A phenylalanine on a strand of the endoribonuclease YbeY offers its aromatic ring to an approaching binder, in a site that mixes nonpolar side chains with acidic ones. YbeY is the target here, and the binder is an 83-residue miniprotein. All structures and effects on binding are computed rather than measured, and may be mistaken.

Target sequence: MILSDEKCDFLESIASFLSPKDVELVFVDSKEMQEINLEQRKQDKTTDVLSFPLENIDESLPLGSVVINVDLAKEKAKELGHSYEEEISLLFIHAMLHLLGFDHENDNGEMREKEKELIEHFNLPKSLIVRTLED

Starting binder sequence: DEEIEIIRRMAAIAKIAYRKRLRRLRRYGEDADDERDRRFRRAYRELERFLESNPESPESYRELIEVLLEVLRELREFLRSEQ

Folding the sequences together gives this model.
């Protein structure tokens, strides 16, 4: 189940497909994202999505936390010609895979292949498959 | 301790969610559920107290996890008050 400050019913099927655990999800603007990134990652810049895994500390805890920049999501959806919800879904999938332990920086393409499978499974625009996400 | 820092981060994100919902309620002139708001704030203060004590024993660490779970439970109830 998604624990969020905003309604995000369209993401619940994605979340439950990937994990039985709860996940925190917060929607922020670019300034709030910059503050979070500085405080939590020591990077004084904004970005599109952040994920904070709990690394299996305890079975009773949530999978982790996801923070999505709604300003950049709206901008990118308009730029690429798909809906805001489709952009949010892509960012959420990417973040969920990081929470599940995928690591595109140190893998052999497994995360990229999994993203592709999920984009197809949830009938998201195929143009999302070739996109490079900041992380 | 790395696990303590991960818990601090989770708590920080939970507090952001709480603050954003509270501001939205106030902006639109809606009443926050005072009891749920009080329960969240009490749970969060207890979590802060444990984090300040810098717990190091297995028993203290387990209690910290339980307090974090209570914060998340109360957050869920606070967020659901508007549905």
């Amino acid at each position: 189940m998604i624990l969020s400050d905003e309604k995000c019913d369209f993401l619940e099927s994605i979340a439950s497909f990937l994990s039985p655990k709860d996940v925190e999800l917060v929607f922020v603007d670019s300034k709030e994202m910059q503050e979070i990134n500085l405080e939590q990652r020591k990077q004084d810049k904004t970005t599109d999505v952040l994920s904070f895994p709990l690394e299996n500390i305890d079975e009773s805890l949530p999978l982790g936390s996801v923070v999505i920049n709604v300003d950049l999501a709206k901008e990118k959806a308009k730029e690429l010609g798909h809906s805001y919800e489709e952009e949010i879904s892509l960012l959420f999938i990417h973040a969920m895979l990081h929470l599940l332990g995928f690591d595109h920086e140190n893998d052999n393409g497994e995360m990229r292949e999994k993203e592709k499978e999920l984009i197809e499974h949830f009938n998201l625009p195929k143009s999302l498959i070739v996109r490079t996400l900041e992380d | 301790d790395e696990e303590i820092e991960i818990i601090r981060r989770m708590a920080a994100i939970a507090k952001i969610a709480y603050r954003k919902r509270l501001r939205r309620l106030r902006r639109y002139g809606e009443d926050a559920d005072d009891e749920r708001d009080r329960r969240f704030r009490r749970a969060y203060r207890e979590l802060e107290r444990f984090l300040e004590s810098n717990p190091e024993s297995p028993e203290s660490y387990r209690e910290l996890i339980e307090v974090l779970l209570e914060v998340l439970r109360e957050l869920r109830e606070f967020l659901r008050s508007e549905q």

The binder's first helix crosses the target strands bearing E24 and that phenylalanine, F52. Its third helix lies against target loops around L3 and L61. Each variant is compared with the template, meaning the best design so far.

## Variant 1: positions 9 and 13

The replacements R9→P/I13→V both fall in helix 1. Binder R9 hydrogen-bonds to target Q40 and rests against it and F52, while binder I13 touches target E24, F52 and S65. Bearing both, the binder is predicted to bind more strongly, and this variant becomes the template.

P9 still meets target Q40 and F52, without the hydrogen bond, and V13 trades F52 for V26. Smaller side chains may let the helix settle closer to the strands, although neither replacement can be credited alone.

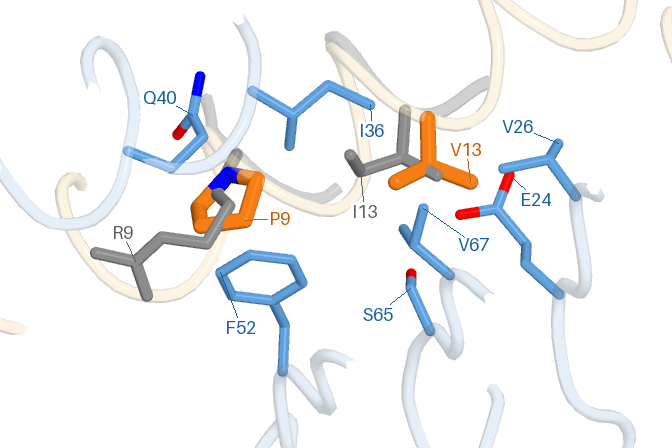
R9→P/I13→V near target E24, V26, Q40 and F52, with old side chains in gray, new ones in orange and target residues in blue. These views use one predicted model apiece and draw its polar contacts as dashes; the text counts only contacts that most of the models share.

## Variant 2: position 20

K20→Q neutralizes a helix 1 lysine that touches target D5 and hydrogen-bonds to the backbone of target F27. The modelled complex forms about as readily, so the template stands.

Glutamine keeps the backbone bond, and binder R21 gains a salt bridge to target D5. A hydrogen-bond donor appears sufficient at position 20, with or without a charge.

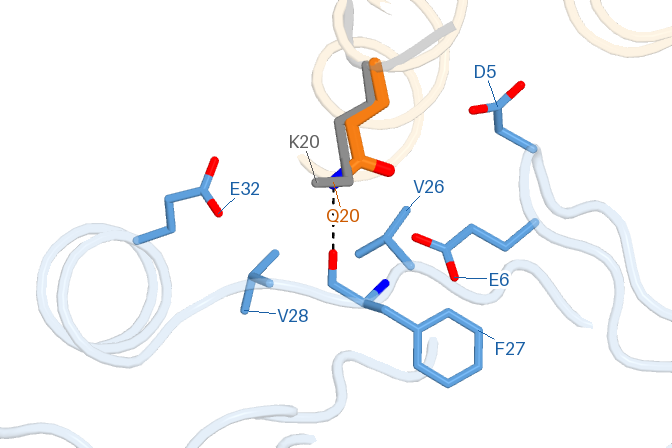
K20→Q near target D5, F27 and E32.

## Variant 3: position 17

A17→H puts a ring in place of a helix 1 methyl group that only grazes target D5 and V26. The prediction places this variant far below the template.

Histidine contacts target S4, E24, L25 and V26, and hydrogen-bonds to D5 and the L25 backbone. Meanwhile, binder R21 loses its bond to the target D5 backbone, and binder L79 leaves target S4. The ring probably crowds a tight space, so additional contacts need not mean a better fit.

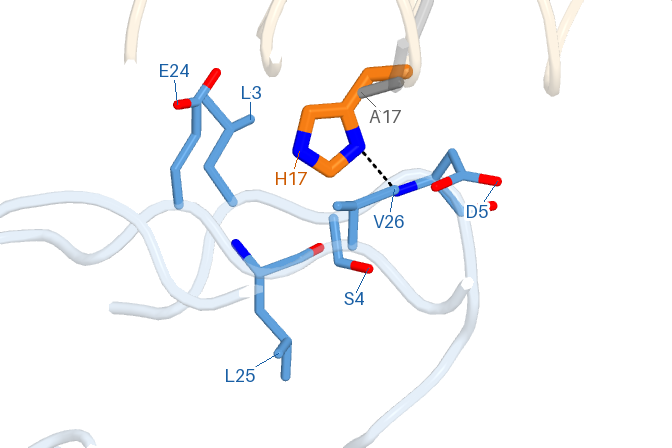
A17→H among target S4, D5, E24, L25 and V26.

## Variant 4: position 3

E3→K reverses a charge near the start of helix 1, where the template makes no lasting contact with the target. With lysine in place, the binder is expected to bind about as well, and the template is unchanged.

Lysine finds no steady partner either. The position presumably lies too far from the target's acidic groups for its charge to matter much.

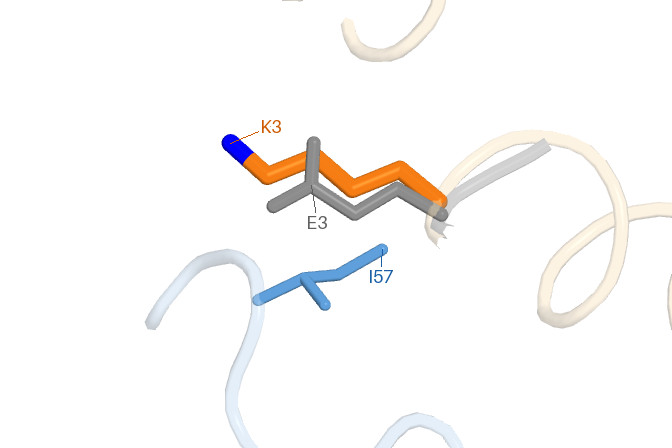
E3→K with target I57.

## Variant 5: position 6

I6→V shortens a helix 1 side chain that lies against target L54 and I57. If this replacement is made, predicted binding is comparable, and the template keeps isoleucine.

Valine reaches the same loop residues. It is likewise branched and nonpolar, which seems to be enough for this hydrophobic patch.

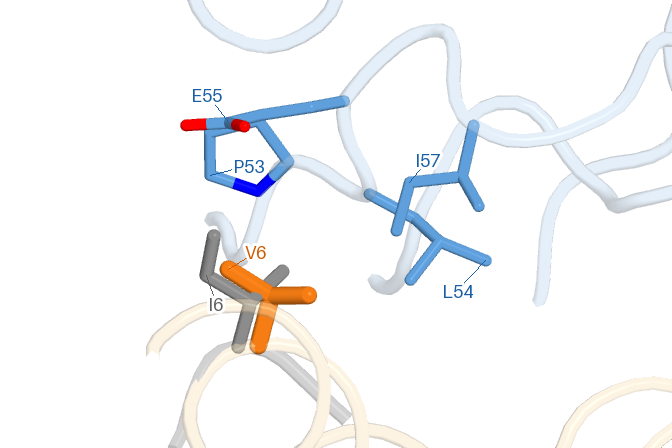
I6→V beside target L54 and I57.

## Variant 6: positions 68 and 75

L68→F/L75→F enlarges two leucines of helix 3, which touch target L61 and L3, respectively. This variant is predicted to bind much more weakly.

Both rings keep those partners, and F68 adds target P62. In helix 1, however, A14 loses its hydrogen bond to target E24, and K20 its bond to the target F27 backbone. Bulk on one helix may unseat the other, but this pair cannot show which ring is responsible.

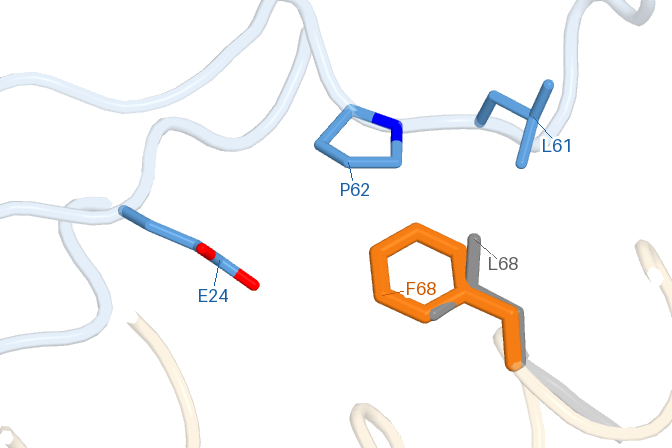
L68→F near target E24, L61 and P62.

## Variant 7: position 14

A14→S adds a hydroxyl to a helix 1 residue whose backbone hydrogen-bonds to target E24. Bearing serine, the binder has essentially unchanged predicted affinity, and alanine stays in the template.

Serine preserves the backbone bond and also bonds to target E24 through its side chain. That gain may be offset by the cost of stripping water from the polar groups.

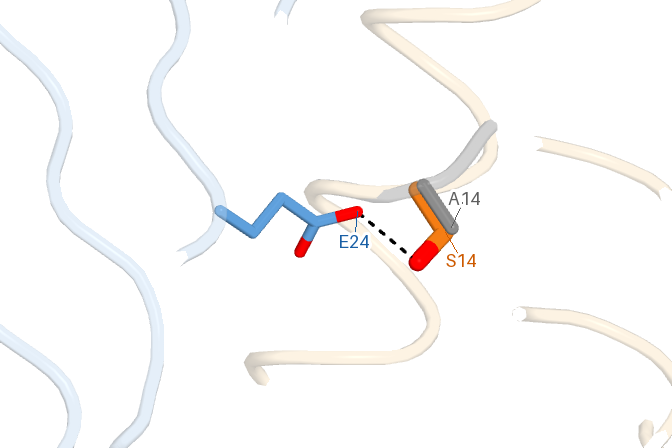
A14→S beside target E24.

## Variant 8: position 21

R21→N shortens and neutralizes a helix 1 residue that hydrogen-bonds to the backbone of target D5. The complex is computed to form far less readily.

Asparagine scarcely reaches target D5, and binder K20 also loses touch with it. The length and positive charge of arginine probably both suit this acidic loop.

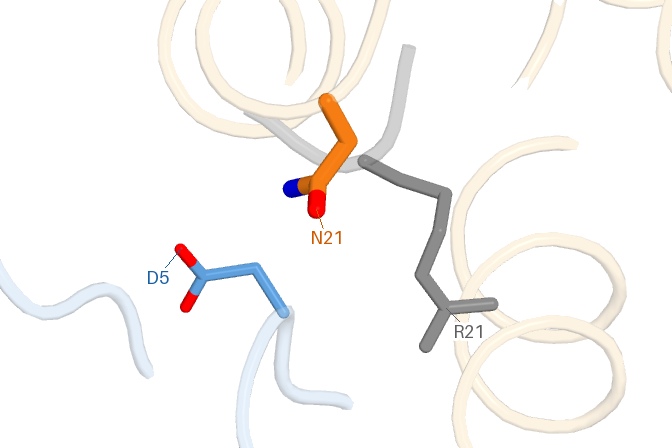
R21→N near target D5.

## Variant 9: position 75

L75→F, now made alone, enlarges the helix 3 residue that rests on target L3. Its predicted binding falls far below that of the template.

The ring still touches target L3, but binder K20 and R21 lose their bonds to the target backbone, and binder L79 leaves target D5. Phenylalanine may prop the binder away from this loop. It could account for the loss in variant 6, leaving the effect of L68→F unknown.

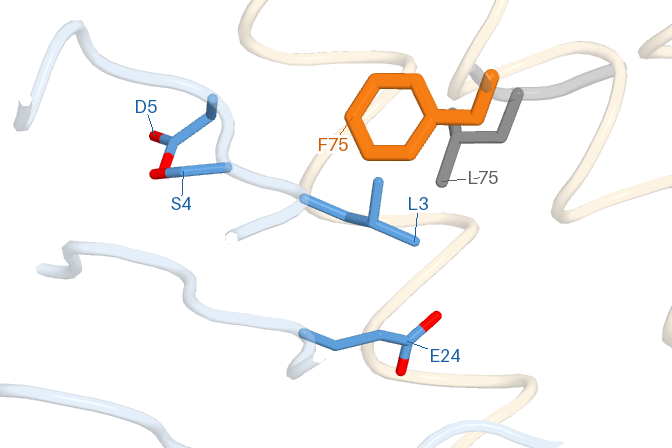
L75→F near target L3, S4 and D5.

## Variant 10: position 69

L69→E introduces a charge into helix 3, where leucine touches target S60 and L61. With glutamate in place, the modelled binder holds the target about equally well, and the template is retained.

E69 keeps contact with target L61 and hydrogen-bonds to S60, but approaches the like charge of D58. These effects may cancel. Binder R21 also loses its bond to the target D5 backbone, so that loss alone need not be costly.

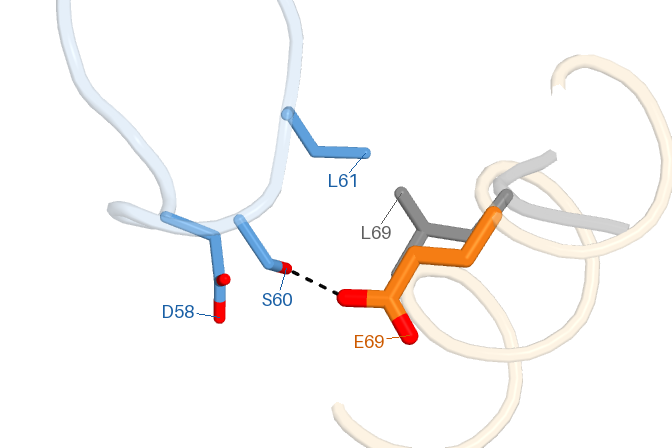
L69→E beside target D58, S60 and L61.

## Variant 11: positions 9 and 69

P9→Y/L69→V alters both contacting helices. Binder P9 sits against target Q40 and F52, and binder L69 against target S60 and L61. If both replacements are made, binding is expected to be much poorer.

Y9 touches target I36 and F52, while V69 touches target D58 and L61. Binder I6 loses target L54, and binder M10 shifts from target E24 and P62 to F52 and S65. The tyrosine ring may displace helix 1, though the valine could also contribute.

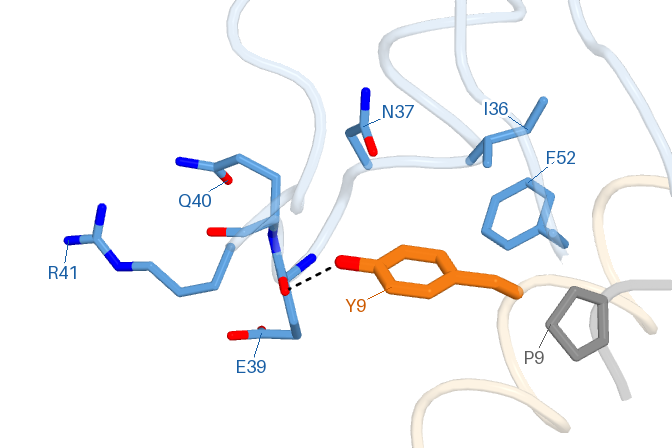
P9→Y near target I36, Q40 and F52.

## Variant 12: position 23

R23→V removes a helix 1 arginine that only brushes target E32. This variant is predicted to bind far more weakly.

Valine has no steady target contact. Binder R21 loses its bond to the target D5 backbone, and binder L79 leaves target L3. The contacts do not readily explain so large an effect; lost attraction to an acidic surface and valine's low helix propensity are both possibilities.

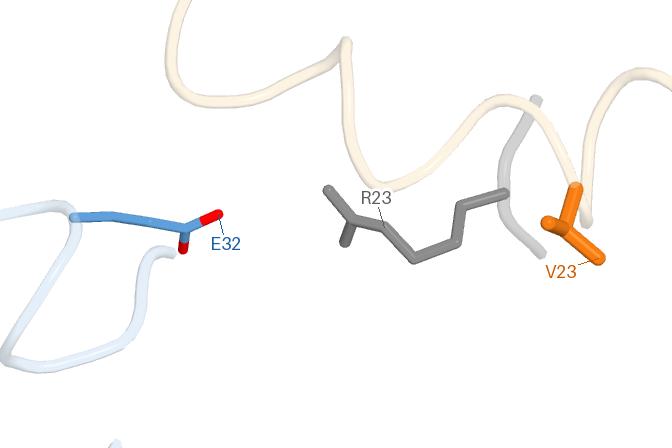
R23→V with target E32.

## Variant 13: position 6

I6→R places a long, charged side chain where isoleucine meets target L54 and I57. Bearing arginine, the binder shows a large drop in predicted affinity.

R6 touches target I57 but no longer L54. Since valine is tolerated here, the likely difficulty is fitting a large charged group against a nonpolar patch.

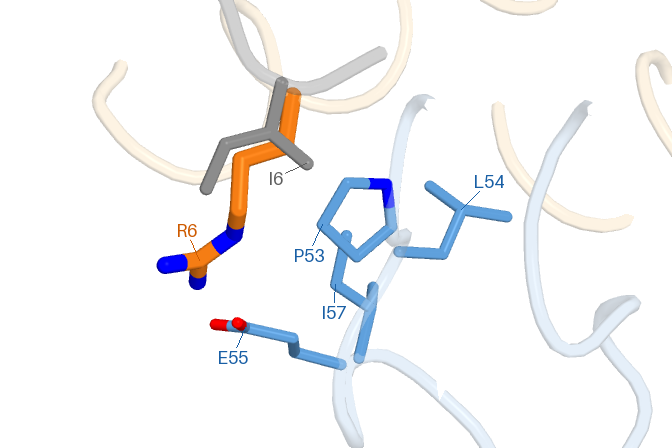
I6→R near target L54 and I57.

## Variant 14: position 12

A12→L extends a helix 1 residue that lies just within reach of target Q40. The predicted complex forms about as readily, and the replacement is not carried forward.

Leucine settles against target I36 and Q40 without changing other contacts. There appears to be room beside this target helix, but little reward for filling it.

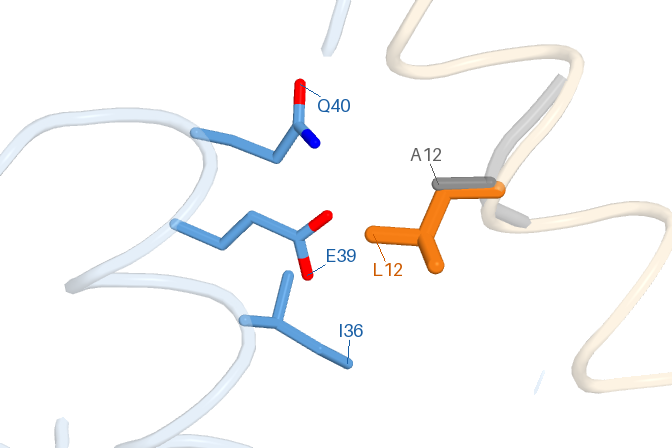
A12→L beside target I36 and Q40.

## Variant 15: positions 8 and 16

R8→W/I16→V changes two residues of helix 1. Binder R8 makes only marginal contact with target Q40, whereas binder I16 touches target V26 and I36. The computation ranks this variant far below the template.

Tryptophan remains marginal, V16 loses target I36, and binder L68 loses target L61. Valine may be too short to span strand and helix, but the lost charge at position 8 could matter as well.

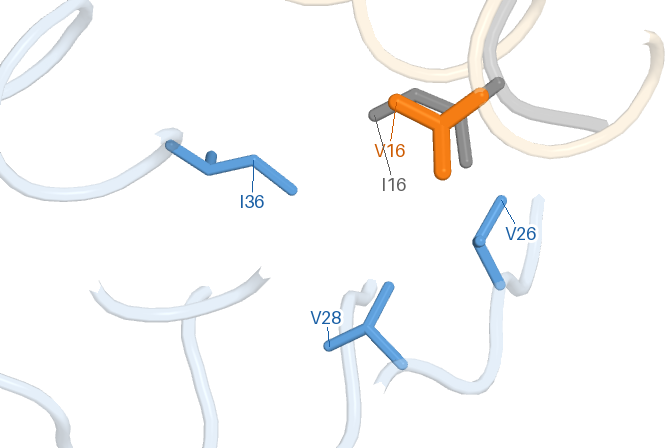
I16→V near target V26, V28 and I36.

## Variant 16: positions 14 and 21

A14→F/R21→Y puts rings at two hydrogen-bonding positions of helix 1. The A14 backbone bonds to target E24, and R21 bonds to the target D5 backbone. With both rings in place, the binder is expected to bind much less well.

F14 lies against target E24 and Y21 against target S4 and D5, but the hydrogen bonds are gone. Nonpolar contact seems a poor substitute at these polar sites. The result agrees with R21→N, although it does not isolate either ring.

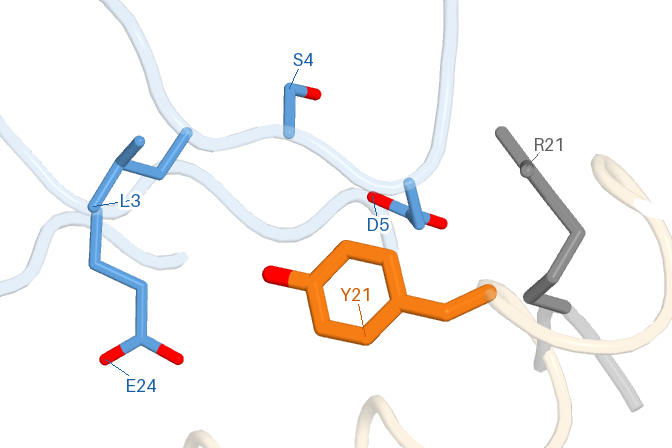
R21→Y near target S4 and D5.

## Variant 17: position 10

M10→V shortens a helix 1 side chain that reaches target E24, L54, P62 and G64. If this replacement is made, predicted binding improves, and the variant becomes the new template.

V10 touches only target L54, while binder V13 gains target F52. A compact side chain may seat the helix better, and it has less flexibility to lose on binding than methionine. Here the better design makes fewer contacts at the replaced position.

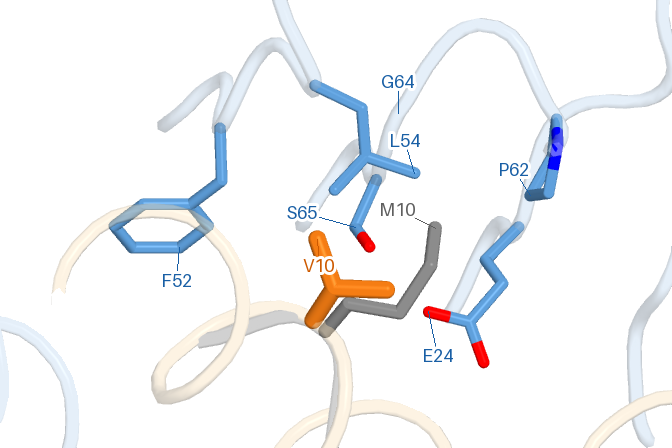
M10→V among target E24, F52, L54, P62 and G64.

## Variant 18: positions 9 and 24

P9→D/R24→L makes helix 1 more negative. Binder P9 rests on target Q40 and F52, while binder R24 forms a salt bridge with target D5 and hydrogen-bonds to its backbone. This variant is predicted to bind far more weakly than the new template.

The binder shifts position. D9 only skims target P53 and L54, L24 touches target D5 without polar bonds, and binder V13 loses target E24 and S65. Either an acid near the aromatic ring or the missing salt bridge could be responsible.

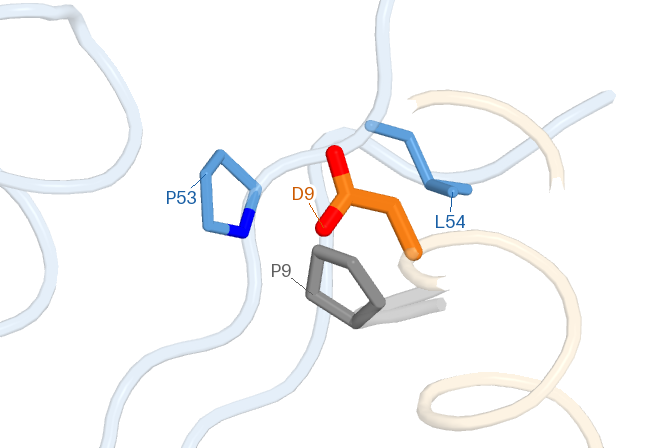
P9→D near target P53 and L54, with the old binder laid onto the new pose.

## Variant 19: positions 6 and 9

I6→A/P9→R trims the binder residue touching target L54 and restores arginine where proline meets target Q40 and F52. Bearing both replacements, the binder has about the same predicted affinity, so the template stands.

A6 hardly reaches the target loop, while R9 contacts target Q40 and F52 and hydrogen-bonds to the Q40 backbone. The changes may compensate for each other, or both may be mild. Proline is evidently not the only workable residue at position 9.

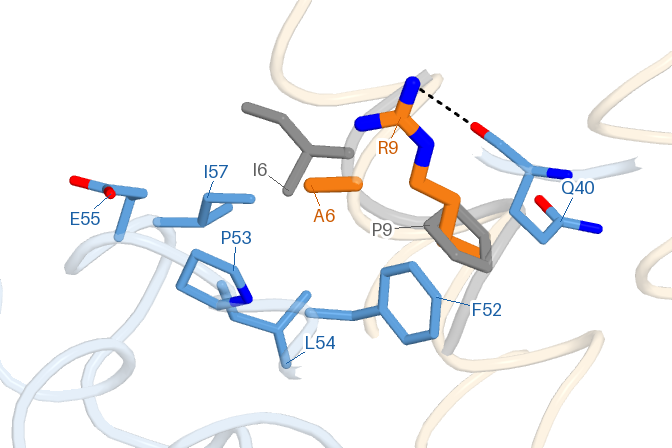
I6→A/P9→R near target Q40, F52, L54 and I57.

## What the target favors

The best design is variant 17, which carries R9→P/M10→V/I13→V. It is predicted to bind better than the starting design, and its interface is modelled with confidence.

Final binder sequence: DEEIEIIRPVAAVAKIAYRKRLRRLRRYGEDADDERDRRFRRAYRELERFLESNPESPESYRELIEVLLEVLRELREFLRSEQ

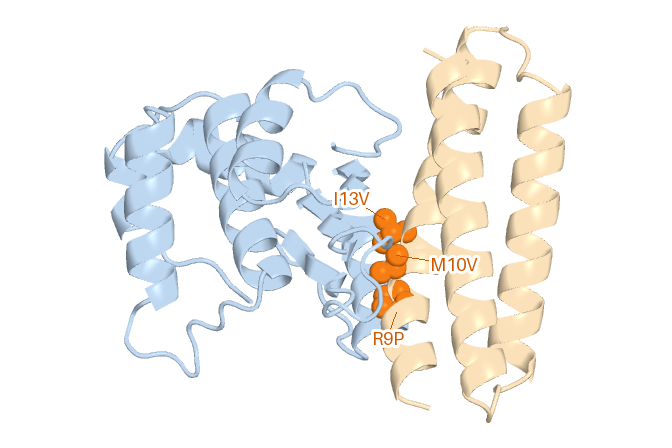
The final complex, with the target in pale blue, the binder in pale orange and side chains that differ from the start as orange spheres.

The predictions favor compact side chains where helix 1 crosses the target's strands. Binder V10 meets target L54, and binder V13 meets target E24, V26, F52 and S65. Position 9 accommodates proline or arginine against target Q40 and F52. Position 6 suits a modest nonpolar residue, and I16 spans target V26 and I36. Small residues fit at binder positions 14, whose backbone bonds to target E24, and 17.

Farther along, the predictions favor arginines facing the target's acids: binder R21 and R24 at target D5, and binder R23, which forms a salt bridge with target E32 in the final model. Position 20 accepts lysine or glutamine as a donor to the target F27 backbone. On helix 3, I65, L68, L69 and L72 cover the target loop around L61 and P62, while L75, R76 and L79 surround target L3. Binder R76 also pairs with target D22, though it is never varied.

The replacements to avoid, by these predictions, are histidine at binder position 17, phenylalanine at 75, arginine at 6, asparagine at 21 and valine at 23. Tyrosine or aspartate at 9, rings at 8, 14 or 68, valine at 16 and leucine at 24 are suspect only as members of pairs. Overall, the modelled target favors a close fit of small side chains at the center, with long, positive ones reaching its acidic edge.